# A nanobody interface with a helix-turn-helix transcriptional regulator

The target is a helix-turn-helix transcriptional regulator from Pseudomonadota, or possibly one domain of it: MREQISSRLREERRRLGFSSQADFAAEIGASSSSVHNYEAGKRSPDAEYLAKVAEIGGDVLYILTGQRSVGELAPDEAALLDNYRHSPPEKQSALREVGASFAQRDEAVKKARQSHR

The starting binder is a nanobody (VHH): QVQLVESGGGLVQAGGTLKLSCAASGSISSLRTMAWYRQAPGKQRELVASIYLSDSTNYADSVKGRFTISKDNAENTLYLRMNSLKPEDTAVYYCKAYNANRYTASHYWGQGTQVTVSS

Predicted complex (target, then binder):
Amino acid sequence: MREQISSRLREERRRLGFSSQADFAAEIGASSSSVHNYEAGKRSPDAEYLAKVAEIGGDVLYILTGQRSVGELAPDEAALLDNYRHSPPEKQSALREVGASFAQRDEAVKKARQSHR
Amino acid sequence: QVQLVESGGGLVQAGGTLKLSCAASGSISSLRTMAWYRQAPGKQRELVASIYLSDSTNYADSVKGRFTISKDNAENTLYLRMNSLKPEDTAVYYCKAYNANRYTASHYWGQGTQVTVSS
């Protein structure tokens, strides 16, 4: 449990764009020693620490469970989702079909390219 | 893309007051954090104050009670009001903005404004 949480804390710091523990500590208002101790698994993070990480966009659900939350949407993504939710069922189905055909996931795009060649 | 332009730096006597401004432009509606950092000659850059999307604030111990961070959402401007200035506050002051979502993290810095506090 603690090892998994400490590893995901480090992963999240790097995803949030902080290569340095000291720079991360400054940004969230924590001490460098606290960041180090939590990422080394010497102590479990308390709720206040996790709240500071969440404040700058850290995925606390992922840190605690290993499952990524849906997360925050960019404004254009939020608008697209809102338009979808306010569309009739048949148009929602069409939007899902268009989205699936345009999607360029690494695995899906690679498989589709390989099968056509 | 976010552009940050600082102003309000200068020379002031110890005990004096300055107000720094940072005008933000571009894709600013999604910013999570704005902050002031400073770097004195021969020292590492340090956080001075930050303000988060929740409007909570954080201050370095060395400036608590003397400095106030605030933002004006209508003017898209971050402020740092600095009271009771000391020679130790002499530094280049940088405005910083930060955003992250599930896929990207972006850090934006201004070019800095010099604050010099004479004894």

Residues are numbered sequentially along each chain, not by an antibody scheme. The site on the target comprises Arg15 to Phe18, Ala26 to Gly29 and Ala54 to Gly57, each running from a helix into a loop, together with the loop around Ser69. The nanobody meets it with all three complementarity-determining regions (CDRs) and with framework residues Tyr37 and Leu47.

All structures and outcomes here are computed predictions, plausible but untested by experiment. Each mutant is made from, and compared with, the running best, which is initially the starting design.

## Contacts around target Glu27, Glu55 and Leu16

The mutant K96I + Y103D alters two CDR3 residues: Lys96, which forms a salt bridge with target Glu27, and Tyr103, which only grazes target Arg15. It is predicted to bind far worse, and cannot be placed reliably on the target. Removing the positive partner of Glu27 is a plausible cause, but the added aspartate may also contribute.

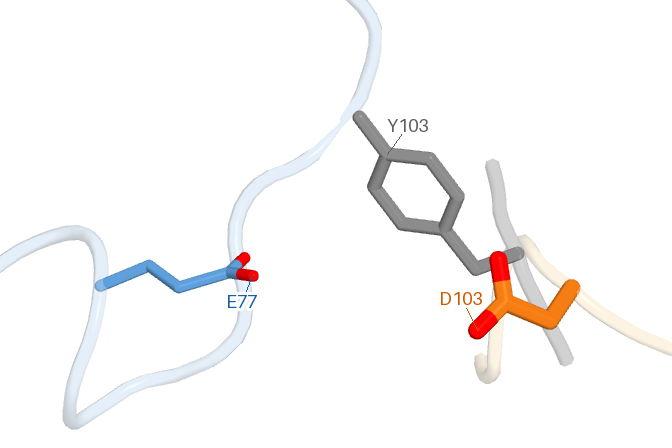
Y103D overlaid on the earlier pose near target Glu77, with the old side chain gray, the new one orange and target residues blue. Throughout, dashed lines are the polar contacts of just the one model drawn; the discussion ignores those that don't recur across predictions.

S54P replaces a CDR2 serine that hydrogen-bonds to target Glu55 through both its backbone and its side chain. The change is expected to reduce affinity greatly, and no dependable model of the complex emerges. Proline has neither a hydroxyl nor an amide hydrogen to offer the glutamate, and its ring may also distort the loop.

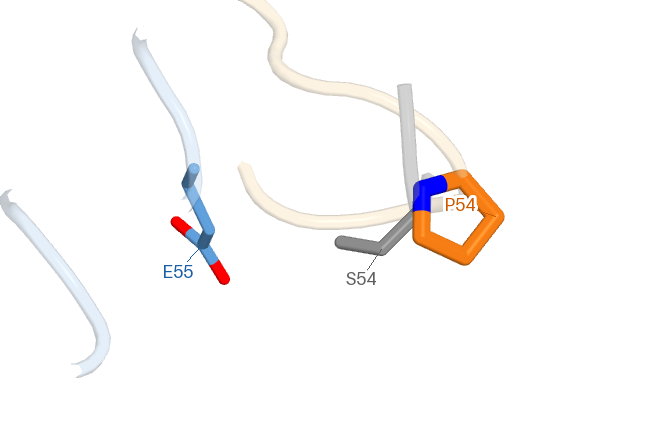
S54P beside target Glu55.

Y103R puts a positive charge in place of the binder tyrosine at the fringe of target Arg15. The mutant is predicted to bind about as well as the starting design, and is not retained. The arginine merely brushes target Glu77, which suggests that it is too peripheral to form a useful charge pair.

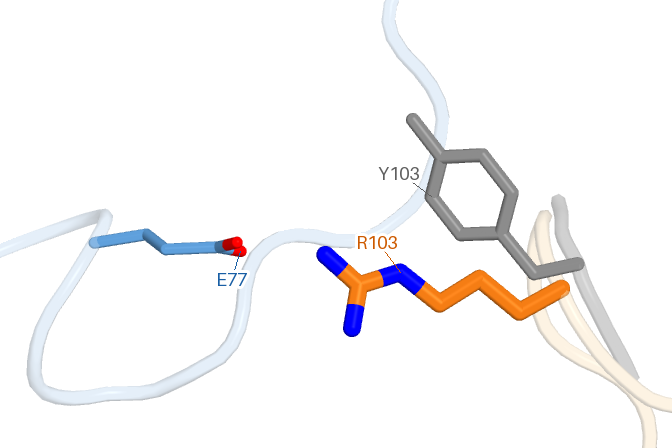
Y103R with target Glu77.

K96R keeps the binder's positive charge opposite target Glu27 but carries it on a larger group. This mutant is predicted to bind worse. The salt bridge survives, yet hydrogen bonds are lost from binder Ser54, Arg102 and His107 to target Glu55, Arg15 and Gly17, respectively. Such scattered losses suggest that accommodating the guanidinium shifts the whole nanobody.

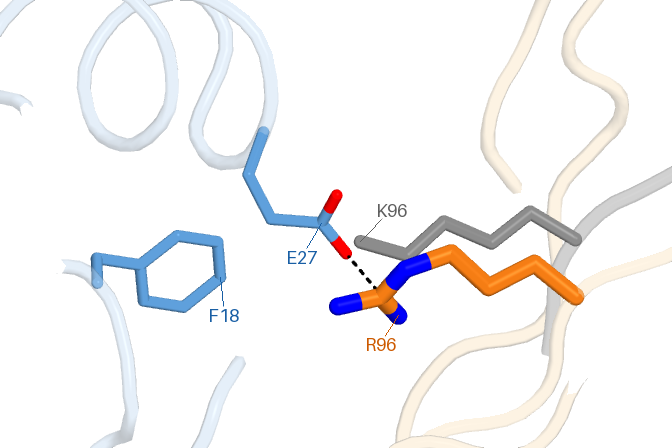
K96R with target Phe18 and Glu27.

Y98R replaces a CDR3 tyrosine that lies against target Phe18 and Ile56 and hydrogen-bonds to the backbone of target Leu16. Predicted affinity is essentially unchanged, so tyrosine stays. Arg98 still rests on Phe18 and bonds to the backbones of Leu16 and Ile56, while contacts elsewhere are both gained and lost. Its long aliphatic stem and polar tip probably substitute for the ring and hydroxyl.

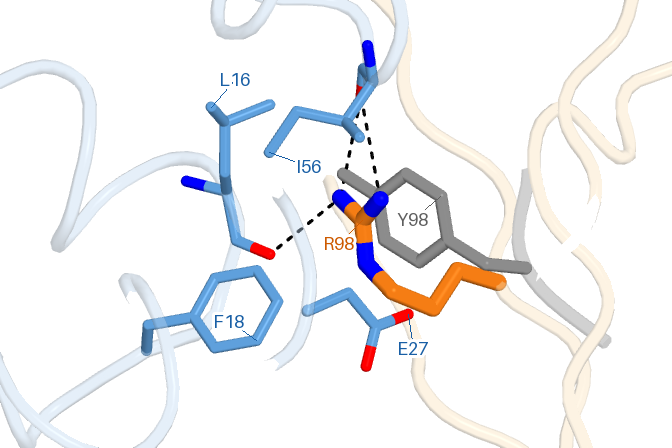
Y98R among target Leu16, Phe18, Glu27 and Ile56.

A105E introduces a carboxylate where the methyl group of binder Ala105 sits against target Leu16. The mutant is predicted to bind far worse, and its position on the target becomes uncertain. A close nonpolar contact probably offers neither the room nor the hydration that glutamate needs. The starting design remains the running best.

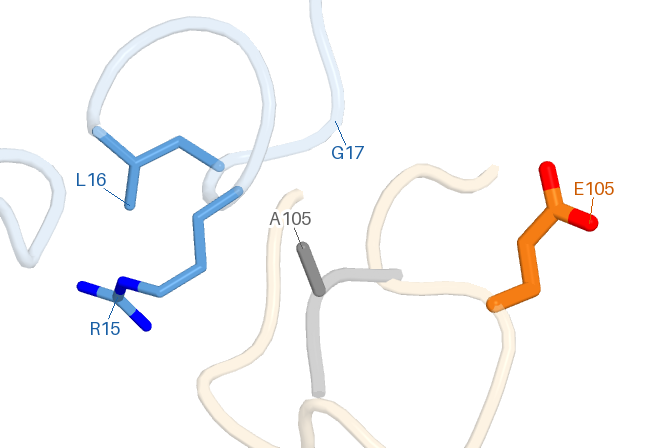
A105E overlaid on the earlier pose, with target Arg15, Leu16 and Gly17.

## The surface formed by target Phe18, Glu27 and Ile56

T33I + Y52F removes a hydroxyl from each of CDR1 and CDR2. Binder Thr33 only skims target Glu27 and Ile56, whereas binder Tyr52 hydrogen-bonds to the Glu27 backbone and lies against target Glu55 and Ile56. The pair is expected to enhance affinity, and this mutant becomes the running best.

Ile33 now packs against Glu27 and Ile56, and Phe52 extends its contacts to target Ile28. Binder Ser50 and Asn58 take over hydrogen bonding to the Glu27 backbone, although the binder's Ser54 backbone bond to Glu55 and its Tyr98 bond to target Leu16 are lost. Closer nonpolar packing is a likely explanation, but this mutant cannot divide the credit between its changes.

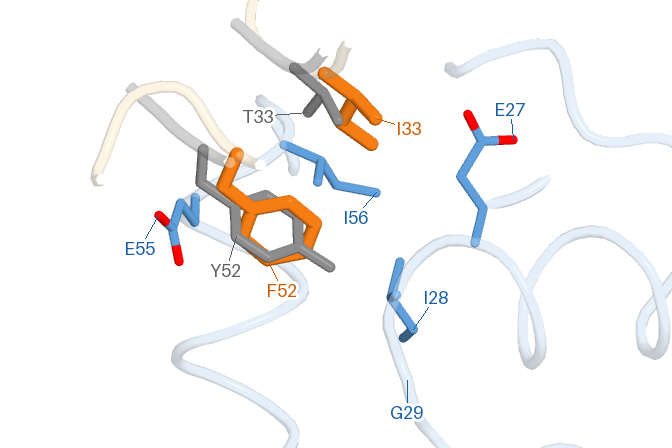
T33I + Y52F with target Glu27, Ile28, Gly29, Glu55 and Ile56.

H107S shortens a CDR3 residue that, in the running best, covers target Gly17 and Phe18 and hydrogen-bonds to the backbone of target Leu16. The mutant is predicted to bind much worse. Ser107 makes no lasting contact, and binder Lys96 loses its packing against target Glu27. The recovery of hydrogen bonds at binder Ser54 and Tyr98 does not compensate, suggesting that the reach and flat face of the imidazole matter here.

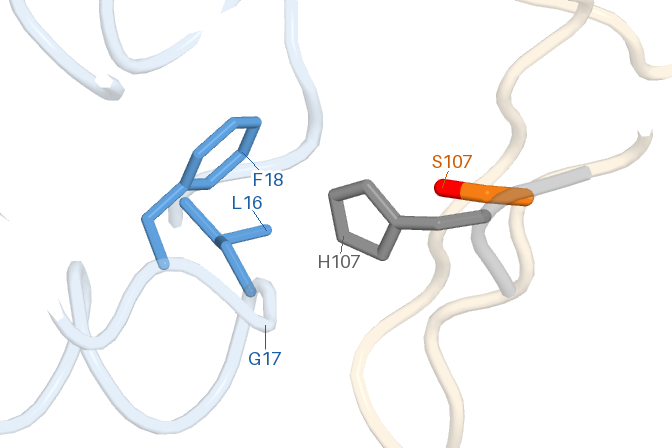
H107S beside target Leu16, Gly17 and Phe18.

K96N substitutes a short, neutral amide for the binder lysine, which now lies along target Glu27 as well as pairing with its charge. A large reduction in affinity is expected, and no well-defined complex is obtained. Since Lys96 is changed alone, the result supports an important role for its salt bridge, which asparagine cannot form.

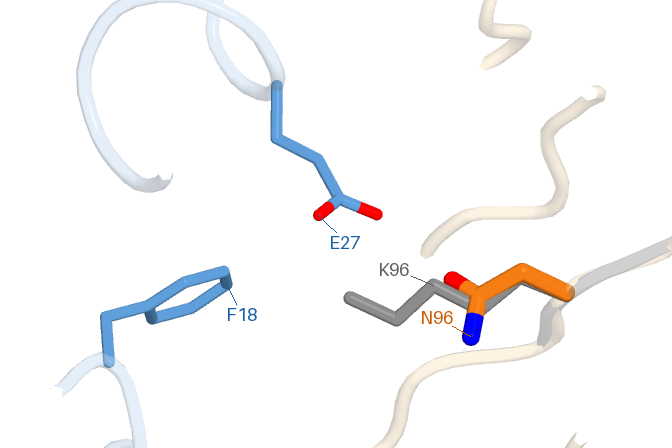
K96N overlaid on the earlier pose, with target Phe18 and Glu27.

I33V + A100V trims binder Ile33, which contacts target Glu27 and Ile56, and enlarges binder Ala100, which scarcely reaches target Leu16 and Ile56. The mutant is predicted to bind far worse. Val100 gains contact with target Leu16 and Gly57, but Val33 retains only Ile56, and binder Ser50 and Asn58 release the Glu27 backbone. Looser packing at position 33, crowding at position 100, or both could be responsible.

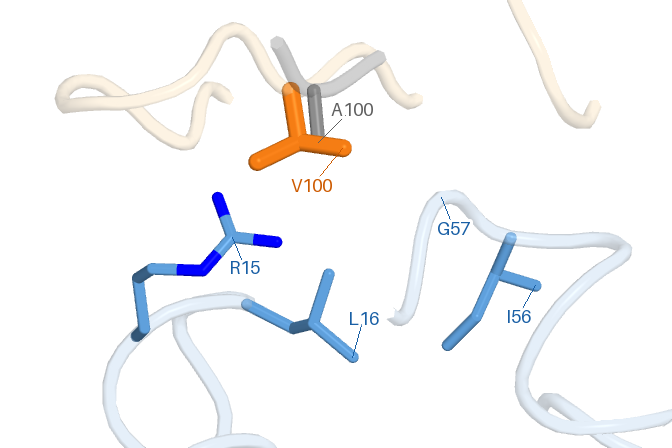
A100V with target Arg15, Leu16, Ile56 and Gly57.

## CDR3 and the target loop from Ser69 to Gly71

R102H replaces a CDR3 arginine whose backbone hydrogen-bonds to target Arg15 and whose side chain bonds to the backbone of target Val70. The mutant is predicted to bind better, so R102H joins T33I + Y52F in the running best. His102 preserves the bond to Arg15, settles against target Asp59 and Gly71, and hydrogen-bonds to target Ser69 and the Gly71 backbone. A compact polar ring appears to fit this loop more closely than a long, flexible cation.

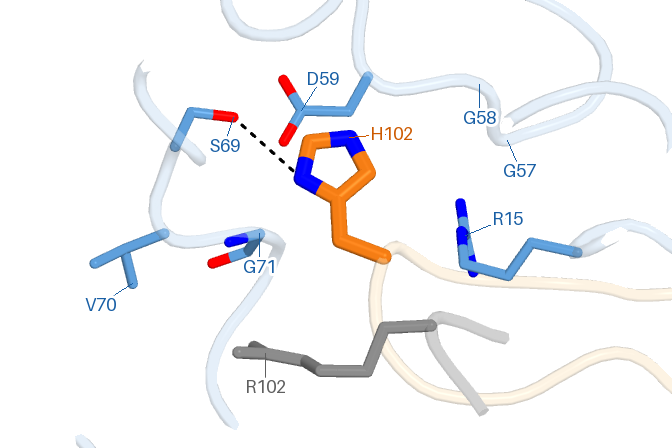
R102H with target Arg15, Asp59 and Ser69 to Gly71.

Y98S + H102I removes two binder rings, that of Tyr98 from target Phe18 and Ile56 and that of His102 from the target's Ser69 loop. Together the changes are expected to reduce affinity sharply. Ser98 has no persistent contact with the target. Ile102 lies against target Asp59 and Ser69 to Gly71, but makes none of the histidine's hydrogen bonds. Either a gap at position 98 or the missing polar contacts at position 102 could account for the loss.

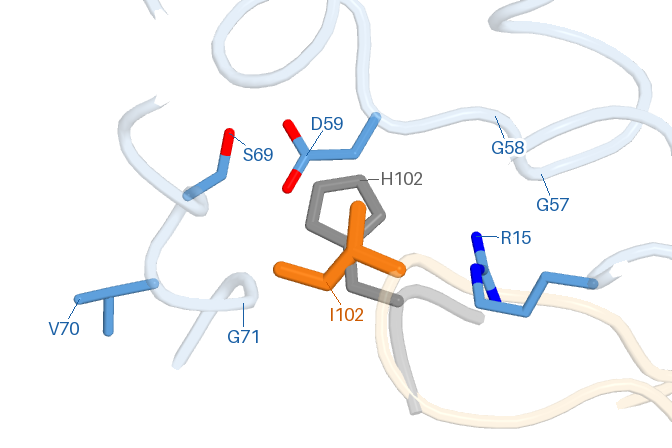
H102I with target Arg15, Asp59 and Ser69 to Gly71.

S106Y places a large aromatic group at a CDR3 position where serine has no stable target contact. The change is expected to leave affinity about the same and is not carried forward. Tyr106 also fails to engage the target. Although its neighbours Ala105 and His107 both belong to the interface, this side chain probably points away from it.

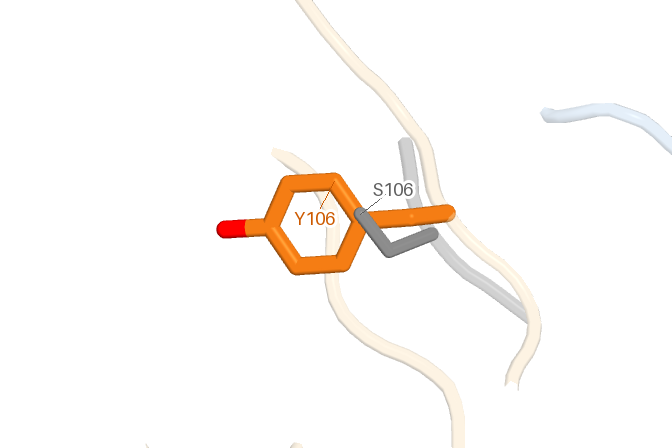
S106Y, with no target residue near enough to be drawn.

R32K + H102R changes CDR1 Arg32, which hydrogen-bonds to the backbone of target Glu55 and rests on target Ile56 and Gly57, and returns the histidine at the target's Ser69 loop to arginine. The mutant is predicted to bind worse. Lys32 keeps the packing but not the hydrogen bond, while Arg102 gives up the histidine's loop contacts and approaches the like charge of target Arg68. Given the earlier result for R102H, the reversion probably contributes; the separate effect of R32K is unknown.

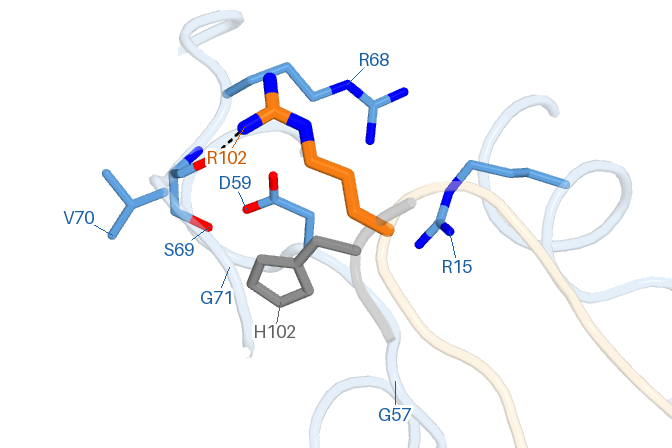
H102R with target Arg15, Asp59 and Arg68 to Gly71.

## Side chains surrounding target Ile56

F52L exchanges the CDR2 ring lying across target Ile28, Glu55 and Ile56 for a smaller, branched side chain. The change is expected to enhance affinity, and it enters the running best alongside T33I and R102H. Leu52 itself contacts only Glu55, but binder Ser50 now packs against target Glu27, and binder Ser54 regains its backbone bond to Glu55. The smaller residue may let CDR2 seat more closely, although the contacts do not establish this.

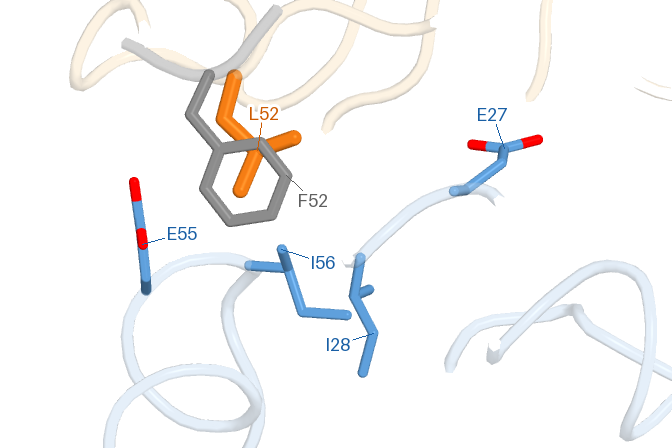
F52L with target Glu27, Ile28, Glu55 and Ile56.

Y98D puts a short acid in place of the binder tyrosine that spans target Phe18 and Ile56 and bonds to the Ile56 backbone. The mutant is predicted to bind far worse. Asp98 loses these contacts and brings its negative charge near target Glu27, and binder Ile33 and His102 also lose some of their hold. Since arginine is tolerated here in the starting design, the likely faults are short reach and repulsion, more than the absence of a ring.

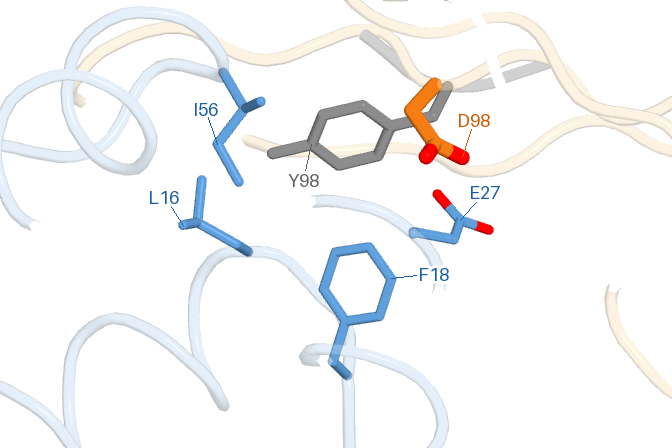
Y98D among target Leu16, Phe18, Glu27 and Ile56.

I33T restores the original threonine where binder Ile33 sits against target Glu27 and Ile56. The reversion is expected to reduce affinity greatly, so isoleucine stays. Thr33 hydrogen-bonds to Glu27 but loses the packing, binder Tyr37 no longer presses against Glu27, and binder His102 loosens from target Val70 and Gly71. This single change isolates position 33, and suggests that nonpolar bulk is worth more there than an added hydrogen bond.

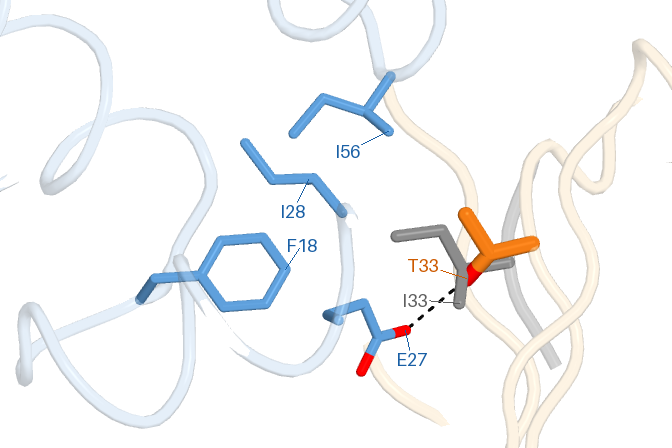
I33T with target Phe18, Glu27, Ile28 and Ile56.

## The interface as a whole

The overall best design carries T33I + Y52L + R102H. Its interface is modelled with confidence, and it is predicted to bind far better than the starting nanobody.

Its sequence is: QVQLVESGGGLVQAGGTLKLSCAASGSISSLRIMAWYRQAPGKQRELVASILLSDSTNYADSVKGRFTISKDNAENTLYLRMNSLKPEDTAVYYCKAYNANHYTASHYWGQGTQVTVSS

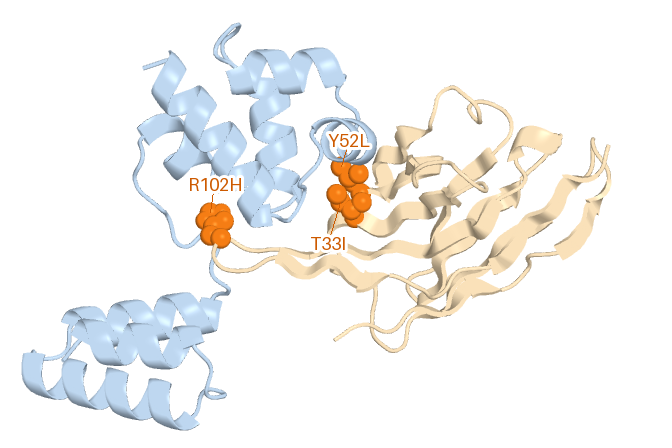
The whole final complex, with the target pale blue, the binder pale orange and the side chains that differ from the start as orange spheres.

The predictions favor a binder that surrounds target Glu27 while covering the nonpolar surface of target Leu16, Phe18 and Ile56. On the binder, this means lysine at position 96 for the salt bridge, in preference even to arginine, and isoleucine at position 33 for packing, with Tyr37, Ser50 and Asn58 supplying hydrogen bonds. Position 98 suits a long side chain with a polar tip, such as tyrosine or arginine. A small Ala105 and the ring of His107 complete the cover of target Leu16 to Phe18.

Beside target Glu55, the favored binder residues are serine at position 54 and leucine rather than phenylalanine at position 52. At the target's Ser69 loop, histidine is preferred to arginine at binder position 102, apparently because it can both pack and hydrogen-bond. The single changes at binder positions 103 and 106 make little difference. The predictions argue against neutralizing Lys96, placing acids at positions 98 or 105, putting proline at position 54, and trading the packing side chains at positions 33, 98 and 107 for short polar ones.